How does a small helical protein grip a surface that is mostly polar? The site considered here, on 2-C-methyl-D-erythritol 4-phosphate cytidylyltransferase, mixes charged side chains, amides and loop backbone with a few nonpolar groups. Water already serves the polar groups well, so a binder has to compensate for whatever water it displaces.

The target sequence: MYSVIIVAAGSGRRMNLDINKQFIKLREKEIIAHTIQVFYENINIDEIVVCIKKEEEDFFKENIINKYNFKNIKIAYGGKERQDSIYNGLKKLDKNCDIVLIHDGARPFVDHRIINESIKVAKEKKAVVVGVPVSDTIKIVSDGTVKETPERNLLWAAQTPQTFEYNLIIDAYEQAYKNNYYGTDDSMLVENIGQSVTMVMGSYENIKITSPEDLNIAEQILNMEKRDEVNSRRRII

The starting design, a 71-residue minibinder: MSVAEIAEKLLEAVEEKKVREAKYYFKALQSARKRGENPDEASELLELLEEYSYNQTPSLRERIEEVIRRV

Backbone model:
């Protein structure tokens, strides 16, 4: 059984509306709905858990689940930190879960190749992070001064999904709480218990939408996809 | 059900966008392979139908049909 936890319970910006960024529409469909749809349609995904804020549950059920007719979506409530929200999601998983993917709700451009390859590699290697090689030179900075320029060809930007054998990620989370350890991503918890993590090639289009500038980029990505569909139809004459 | 029959139903479910049925037959094909039922052909069909589920091309469809005929 292959399961996904989609994280949409980020610590709130309070807007004059009861809607966070994941419910903002991109091409008439909410960002979170785009993200759920990819996993919902994926032939390998058996179970979907979405972590949301408790106060957003009724909105989510009506405007996402019911509106798009998603069946069998489980809900977990967010915690204080992202790590707590994911742990709540992990506790909702079916006991027969073999592989769990952990994915940001704000990454609607994840694709089926990424999902399928992540599962395939995690079945062999137990722990997988999706990412891309960095395109910019990266500087390590302390007190406004450049301390080091790491070798760029060794550097990757981590994305999601991050994919793990179920028992491994559960053990990593339990050890993290025992040691009062909070990582910036899920693979850090797995690294912390001594498990090797394998990189899988993601996509530069697999962005996390966190700002208005990211919405503009997201619109451009969708425009390019629409052009590709039109060009493919012209070849089928 | 045979490997060939499962693969035919999976192909149909994918083309008709019956998501729940496609997932059911994909698991049935995995189970048939695990039982040793035409394991080489089942492995090939799983790879082809996984890609076909999100990238439907005439060449993939033809390859799927060729493998089905061998089973």
């Amino acid at each position: 059984m292959y399961s996904v936890i989609i994280v949409a319970a980020g610590s709130g910006r309070r807007m004059n509306l009861d809607i966070n960024k994941q419910f903002i529409k991109l091409r008439e469909k909410e960002i979170i709905a785009h993200t759920i749809q990819v996993f919902y349609e994926n032939i390998n995904i058996d179970e979907i858990v979405v972590c949301i804020k408790k106060e957003e549950e009724d909105f989510f059920k009506e405007n996402i689940i019911n509106k798009y007719n998603f069946k069998n979506i489980k809900i977990a409530y967010g915690g204080k930190e992202r790590q707590d929200s994911i742990y709540n999601g992990l506790k909702k998983l079916d006991k027969n879960c073999d592989i769990v993917l952990i994915h940001d709700g704000a990454r609607p451009f994840v694709d089926h190749r990424i999902i399928n390859e992540s599962i395939k590699v995690a079945k062999e290697k137990k722990a997988v992070v999706v990412g891309v090689p960095v395109s910019d030179t990266i500087k390590i900075v302390s007190d406004g001064t450049v301390k080091e320029t790491p070798e760029r060809n060794l550097l990757w930007a981590a994305q999601t999904p991050q994919t793990f054998e179920y028992n491994l990620i559960i053990d990593a989370y339990e050890q993290a709480y025992k040691n009062n350890y909070y990582g910036t991503d899920d693979s850090m918890l797995v690294e912390n218990i001594g498990q090797s993590v394998t990189m899988v090639m993601g996509s530069y289009e697999n962005i996390k939408i966190t700002s208005p500038e990211d919405l503009n980029i997201a619109e451009q990505i969708l425009n390019m996809e629409k052009r590709d569909e039109v060009n493919s139809r012209r070849r089928i004459i | 059900m045979s490997v060939a029959e499962i693969a035919e139903k999976l192909l149909e479910a994918v083309e008709e966008k019956k998501v729940r049925e496609a997932k059911y037959y994909f698991k049935a094909l995995q189970s048939a392979r695990k039982r040793g039922e035409n394991p080489d052909e089942a492995s090939e069909l799983l790879e082809l139908l996984e890609e076909y589920s999100y990238n439907q091309t005439p060449s993939l469809r033809e390859r799927i049909e060729e493998v089905i005929r061998r089973v």

Every structure and every effect on binding described here is a computed prediction, and none is measured.

At the start, the binder's second helix sets V19 against target E41 and F26 against target I43. Binder K23 also touches I43 and hydrogen-bonds to the backbone of target Y40 and I45, while binder K27 forms a salt bridge with target D46. From the third helix, E50 hydrogen-bonds to target N44 and rests against target N116, S53 meets target I43, and Y54 lies against target H112. Each candidate makes one or more swaps in the incumbent, the best binder so far, and is compared with it.

What does R20→P/F26→L do in the second helix?

Result: The pair is predicted to impair binding. In the incumbent, R20 only grazes target N72, while F26 rests on target I43; the candidate has no reliable bound position. Proline may disturb the helix, and leucine may cover I43 less well than an aromatic ring, but the two effects cannot be separated.

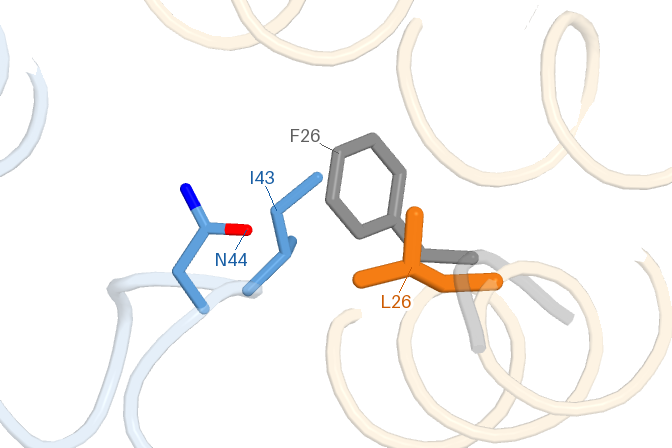
F26→L beside target I43 and N44, with the old side chain gray, the new one orange and target residues blue. Dashes in these pictures mark polar contacts in a single prediction; the discussion ignores those that don't recur across predictions.

Can one ring stand in for another in the third helix, with Y54→H?

Result: This swap is expected to hurt binding badly. Tyrosine lies against target H112, and with histidine the binder can no longer be placed with confidence. The smaller, more polar ring probably offers too little packing surface.

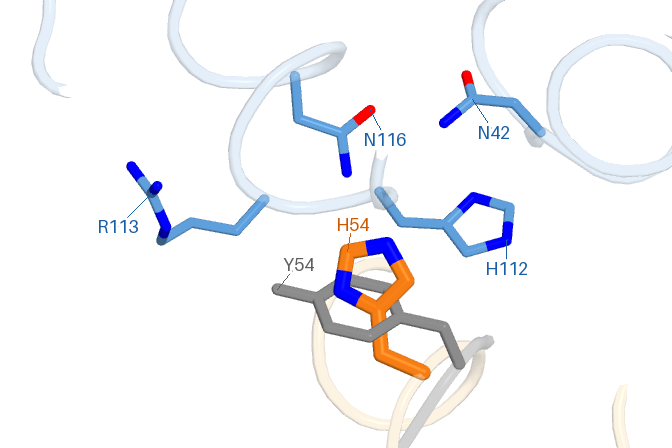
Y54→H, overlaid on the earlier pose, with target N42, H112, R113 and N116.

What about a slightly larger side chain in the second helix, A22→T?

Result: Binding is predicted to improve. Alanine hardly reaches target I43, whereas threonine's branched side chain settles against it, plausibly filling a small gap in this version of the interface. T22 joins the incumbent.

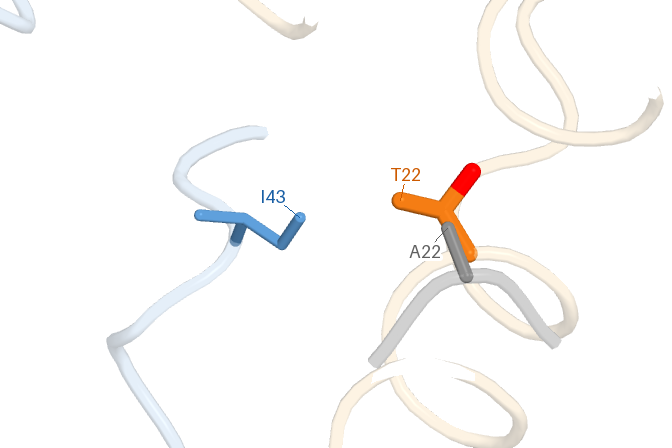
A22→T next to target I43.

How does the binder respond when R20→K/K27→I/Q56→K/S59→E rearranges its charges?

Result: The set is predicted to impair binding severely, and no dependable pose emerges. Beforehand, R20 just brushes target K71, and neither Q56 in a loop nor S59 in the fourth helix keeps a steady contact. K27, however, pairs with target D46, which isoleucine cannot do. Losing that salt bridge is a likely cause, though it is not tested alone.

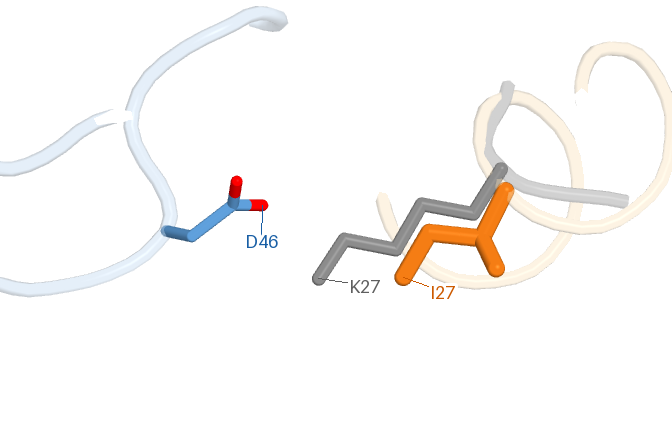
K27→I, overlaid on the earlier pose, near target D46.

Suppose the swaps span both contact helices and a loop: what comes of F26→Y/E50→Y/S53→T/T57→D?

Result: Together they are expected to hurt greatly, leaving the binder's placement uncertain. In the incumbent, F26 and S53 both meet target I43, E50 engages target N44 and N116, and T57 has no lasting contact. A bulky ring at position 50 could disrupt the hydrogen bond to N44, but the other swaps may contribute.

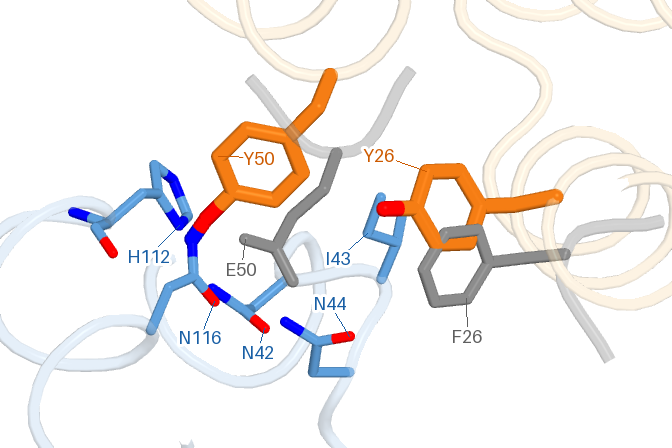
E50→Y and F26→Y with target N42, I43, N44, H112 and N116.

Does it matter if a leucine in the third helix becomes aromatic, L49→F?

Result: The swap is expected to help, and F49 is carried forward. Both side chains only skim target I43, so the contacts do not explain the gain.

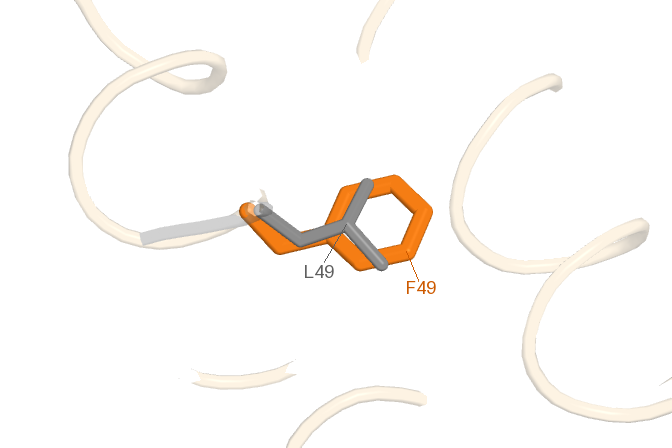
L49→F, with no target residue close enough to be drawn.

What happens with R20→L/F26→Y?

Result: This pair is predicted to improve binding and becomes part of the incumbent. R20 has no steady partner at this stage, whereas L20 lies against target K71; leucine may suit the hydrocarbon stem of that lysine better than another positive charge does. Y26 keeps an aromatic ring on target I43. The gain comes even though binder K23 loses a hydrogen bond to the backbone of target N42 and binder Y54 loses contact with target R113. Neither swap can claim sole credit, but tyrosine is evidently acceptable at position 26 here.

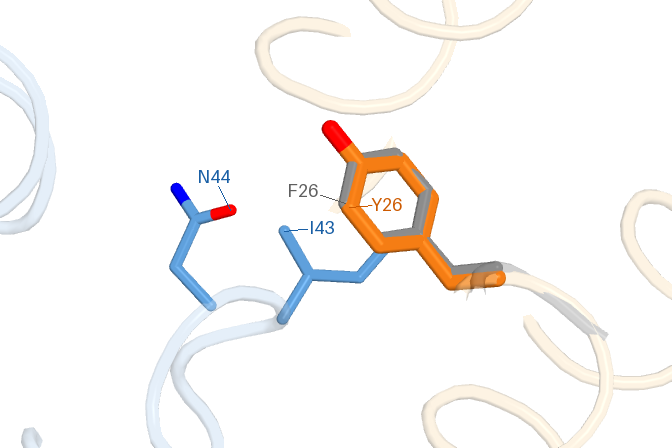
F26→Y beside target I43 and N44.

What if one position gains a charge and another loses one, as in V19→K/E50→L?

Result: Predicted binding is greatly impaired, with no trustworthy pose. V19 nestles against target Y40 and E41 in the incumbent, and E50 bonds to target N44 while touching N116. Lysine may fit poorly where compact valine sits, despite the nearby acid, and leucine's side chain cannot make a hydrogen bond. Either could account for the loss.

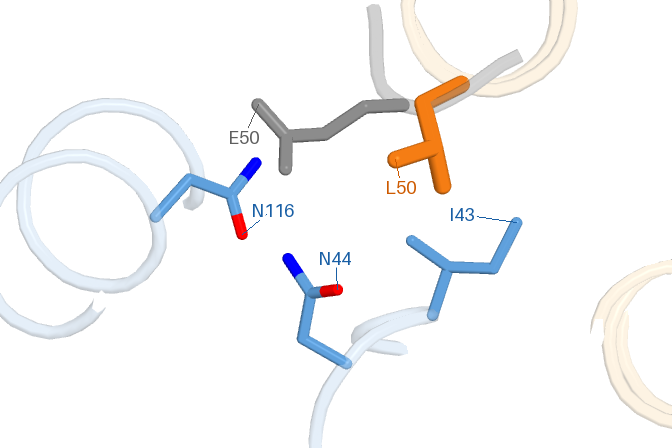
E50→L, overlaid on the earlier pose, with target I43, N44 and N116.

What does going back to alanine, T22→A, do now?

Result: Binding is expected to stay about the same, so the incumbent keeps T22. Alanine gives up most of the contact with target I43, but binder K23 now touches that residue and regains its bond to the backbone of target N42. The changes appear to offset each other, suggesting that threonine's value depends on its neighbours.

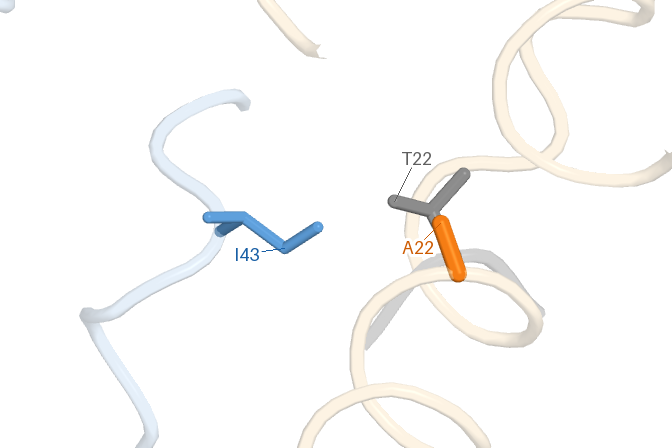
T22→A next to target I43.

How does a large aromatic side chain fare in the second helix, with K23→W?

Result: It is expected to hurt a great deal. The lysine's ammonium group donates hydrogen bonds to the backbone of target Y40 and I45, and with tryptophan no convincing complex forms in the prediction. A rigid indole presumably cannot reach those carbonyls as a slender, flexible lysine does.

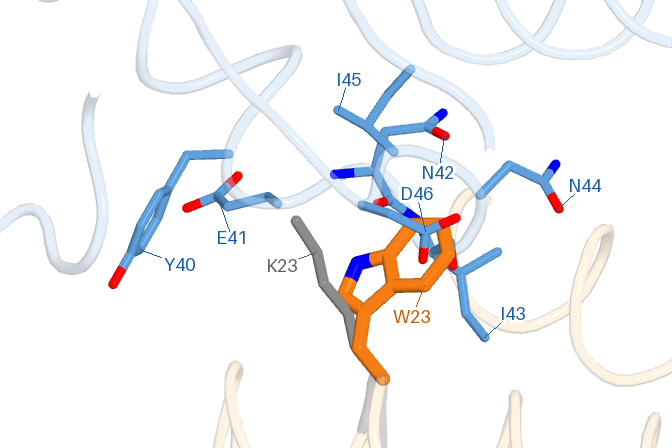
K23→W, overlaid on the earlier pose, with target Y40 through D46.

Where does the combination T22→A/K27→R/Q56→R/E62→S lead?

Result: It is predicted to improve binding, and all four swaps are kept. R27 preserves the salt bridge with target D46 and adds a hydrogen bond to the backbone of target N44, a double role that suits arginine's broad guanidinium group. A22 again draws back from target I43, while binder K23 picks up I43 and the backbone of target N42. Binder positions 56, in a loop, and 62, in the fourth helix, have no steady target contact before or after. R27 is the most visible explanation, although no candidate isolates it.

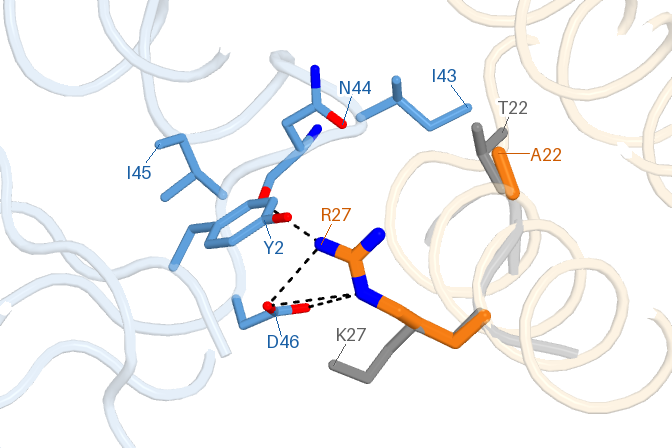
K27→R and T22→A with target Y2, I43, N44, I45 and D46.

What should we expect from L20→Y/Y26→L/R27→K/S53→R?

Result: These swaps are predicted to impair binding sharply, and the pose becomes unreliable. They alter L20 against target K71, Y26 and S53 around target I43, and R27 at target N44 and D46. Removing a ring from one side of I43 while crowding the other with arginine may spoil the fit, but the blame cannot be divided.

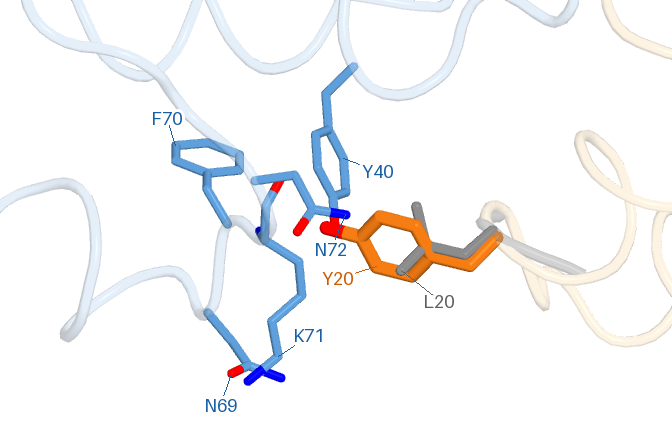
L20→Y, overlaid on the earlier pose, with target Y40, N69, F70, K71 and N72.

And if two neighbours both grow, through V19→R/L20→F?

Result: The pair is expected to hurt considerably. R19 still lies against target Y40 and E41, and F20 against target K71, just as the smaller residues do. The contacts leave the loss unexplained: keeping the same partners does not guarantee an equally good fit.

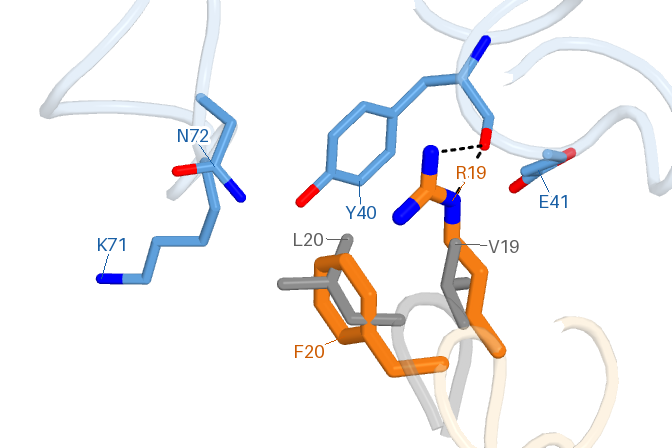
V19→R and L20→F with target Y40, E41, K71 and N72.

How does a more hydrophobic face perform, with V19→W/K23→L/R27→Y/S53→L?

Result: Binding is predicted to be heavily impaired, and the binder finds no clear placement. The side chains that bond to the target's backbone and pair with its D46 are gone, while larger groups replace V19 beside target Y40 and E41 and S53 beside target I43. Extra nonpolar surface seems a poor exchange for those polar interactions.

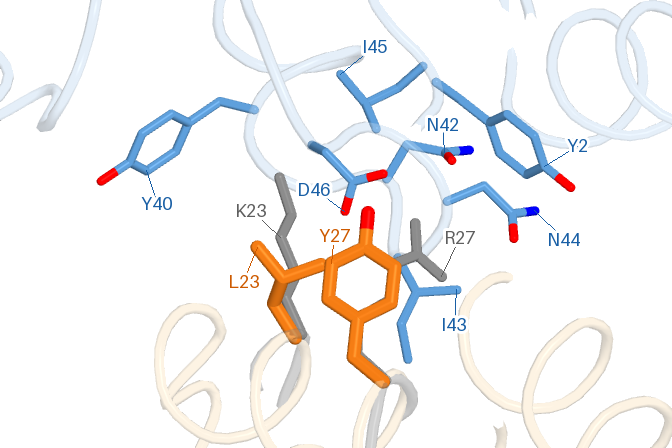
K23→L and R27→Y, overlaid on the earlier pose, with target Y2, Y40 and N42 through D46.

What does K23→L do on its own?

Result: Even alone, it is expected to hurt severely, with no credible pose. K23 touches target I43 and bonds to the backbone of target Y40, N42 and I45. Leucine offers hydrocarbon but no side-chain donor, which points to the lysine's charged tip as the important part.

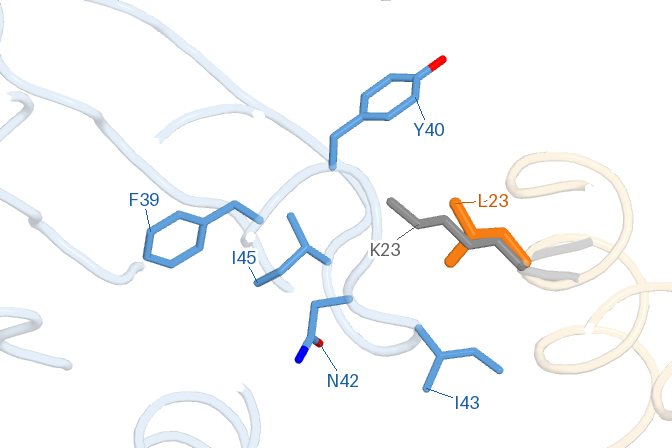
K23→L, overlaid on the earlier pose, with target F39, Y40, N42, I43 and I45.

What about a side chain with a hydroxyl at its tip, K23→Y?

Result: This too is predicted to impair binding greatly, and the pose is again unresolved. Tyrosine can donate a hydrogen bond, but a neutral hydroxyl on a stiff ring probably cannot replace an ammonium group among the carbonyls of target Y40, N42 and I45. The same reading fits tryptophan and leucine.

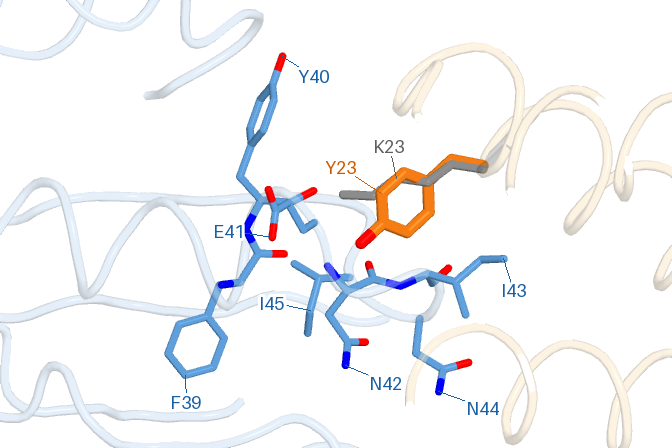
K23→Y, overlaid on the earlier pose, with target F39 through I45.

The best design overall is the remaining incumbent, which differs from the start by R20→L/F26→Y/K27→R/L49→F/Q56→R/E62→S. Its interface is modelled with confidence, and it is predicted to bind far better than the starting design.

Its sequence: MSVAEIAEKLLEAVEEKKVLEAKYYYRALQSARKRGENPDEASELLELFEEYSYNRTPSLRSRIEEVIRRV

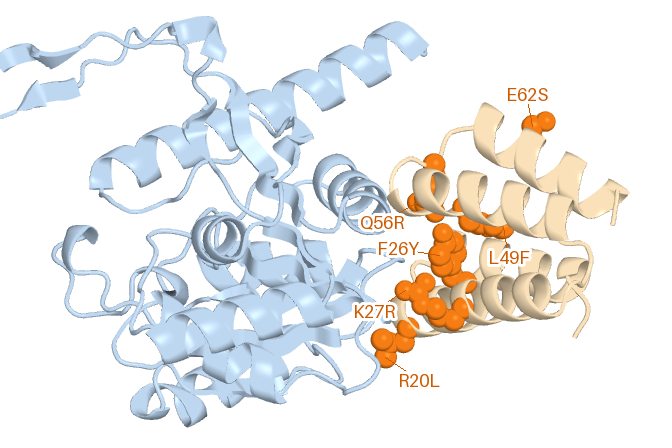
The whole final complex, with the target pale blue, the binder pale orange and the side chains that differ from the start as orange spheres.

What, then, does this target want? The predictions favor a binder that surrounds target I43 while offering hydrogen bonds to the backbone nearby. The clearest preference is for lysine at binder position 23, reaching the backbone of target Y40, N42 and I45. Position 27 does best with a positive charge facing target D46, and arginine there also reaches the backbone of target N44. An aromatic ring at 26 and a small serine at 53 flank target I43, glutamate at 50 serves target N44, and tyrosine at 54 covers target H112. Compact nonpolar residues at 19 and 20 meet target Y40, E41 and K71. Phenylalanine is favored over leucine at 49, while position 22 accepts alanine or threonine.

Single swaps argue against leucine or aromatic residues at 23 and histidine at 54. With less certainty, because the swaps come in groups, the predictions also disfavor long or bulky residues at 19 and 53, proline or aromatic rings at 20, leucine at 26, and trading the charged side chains at 27 and 50 for hydrophobic ones.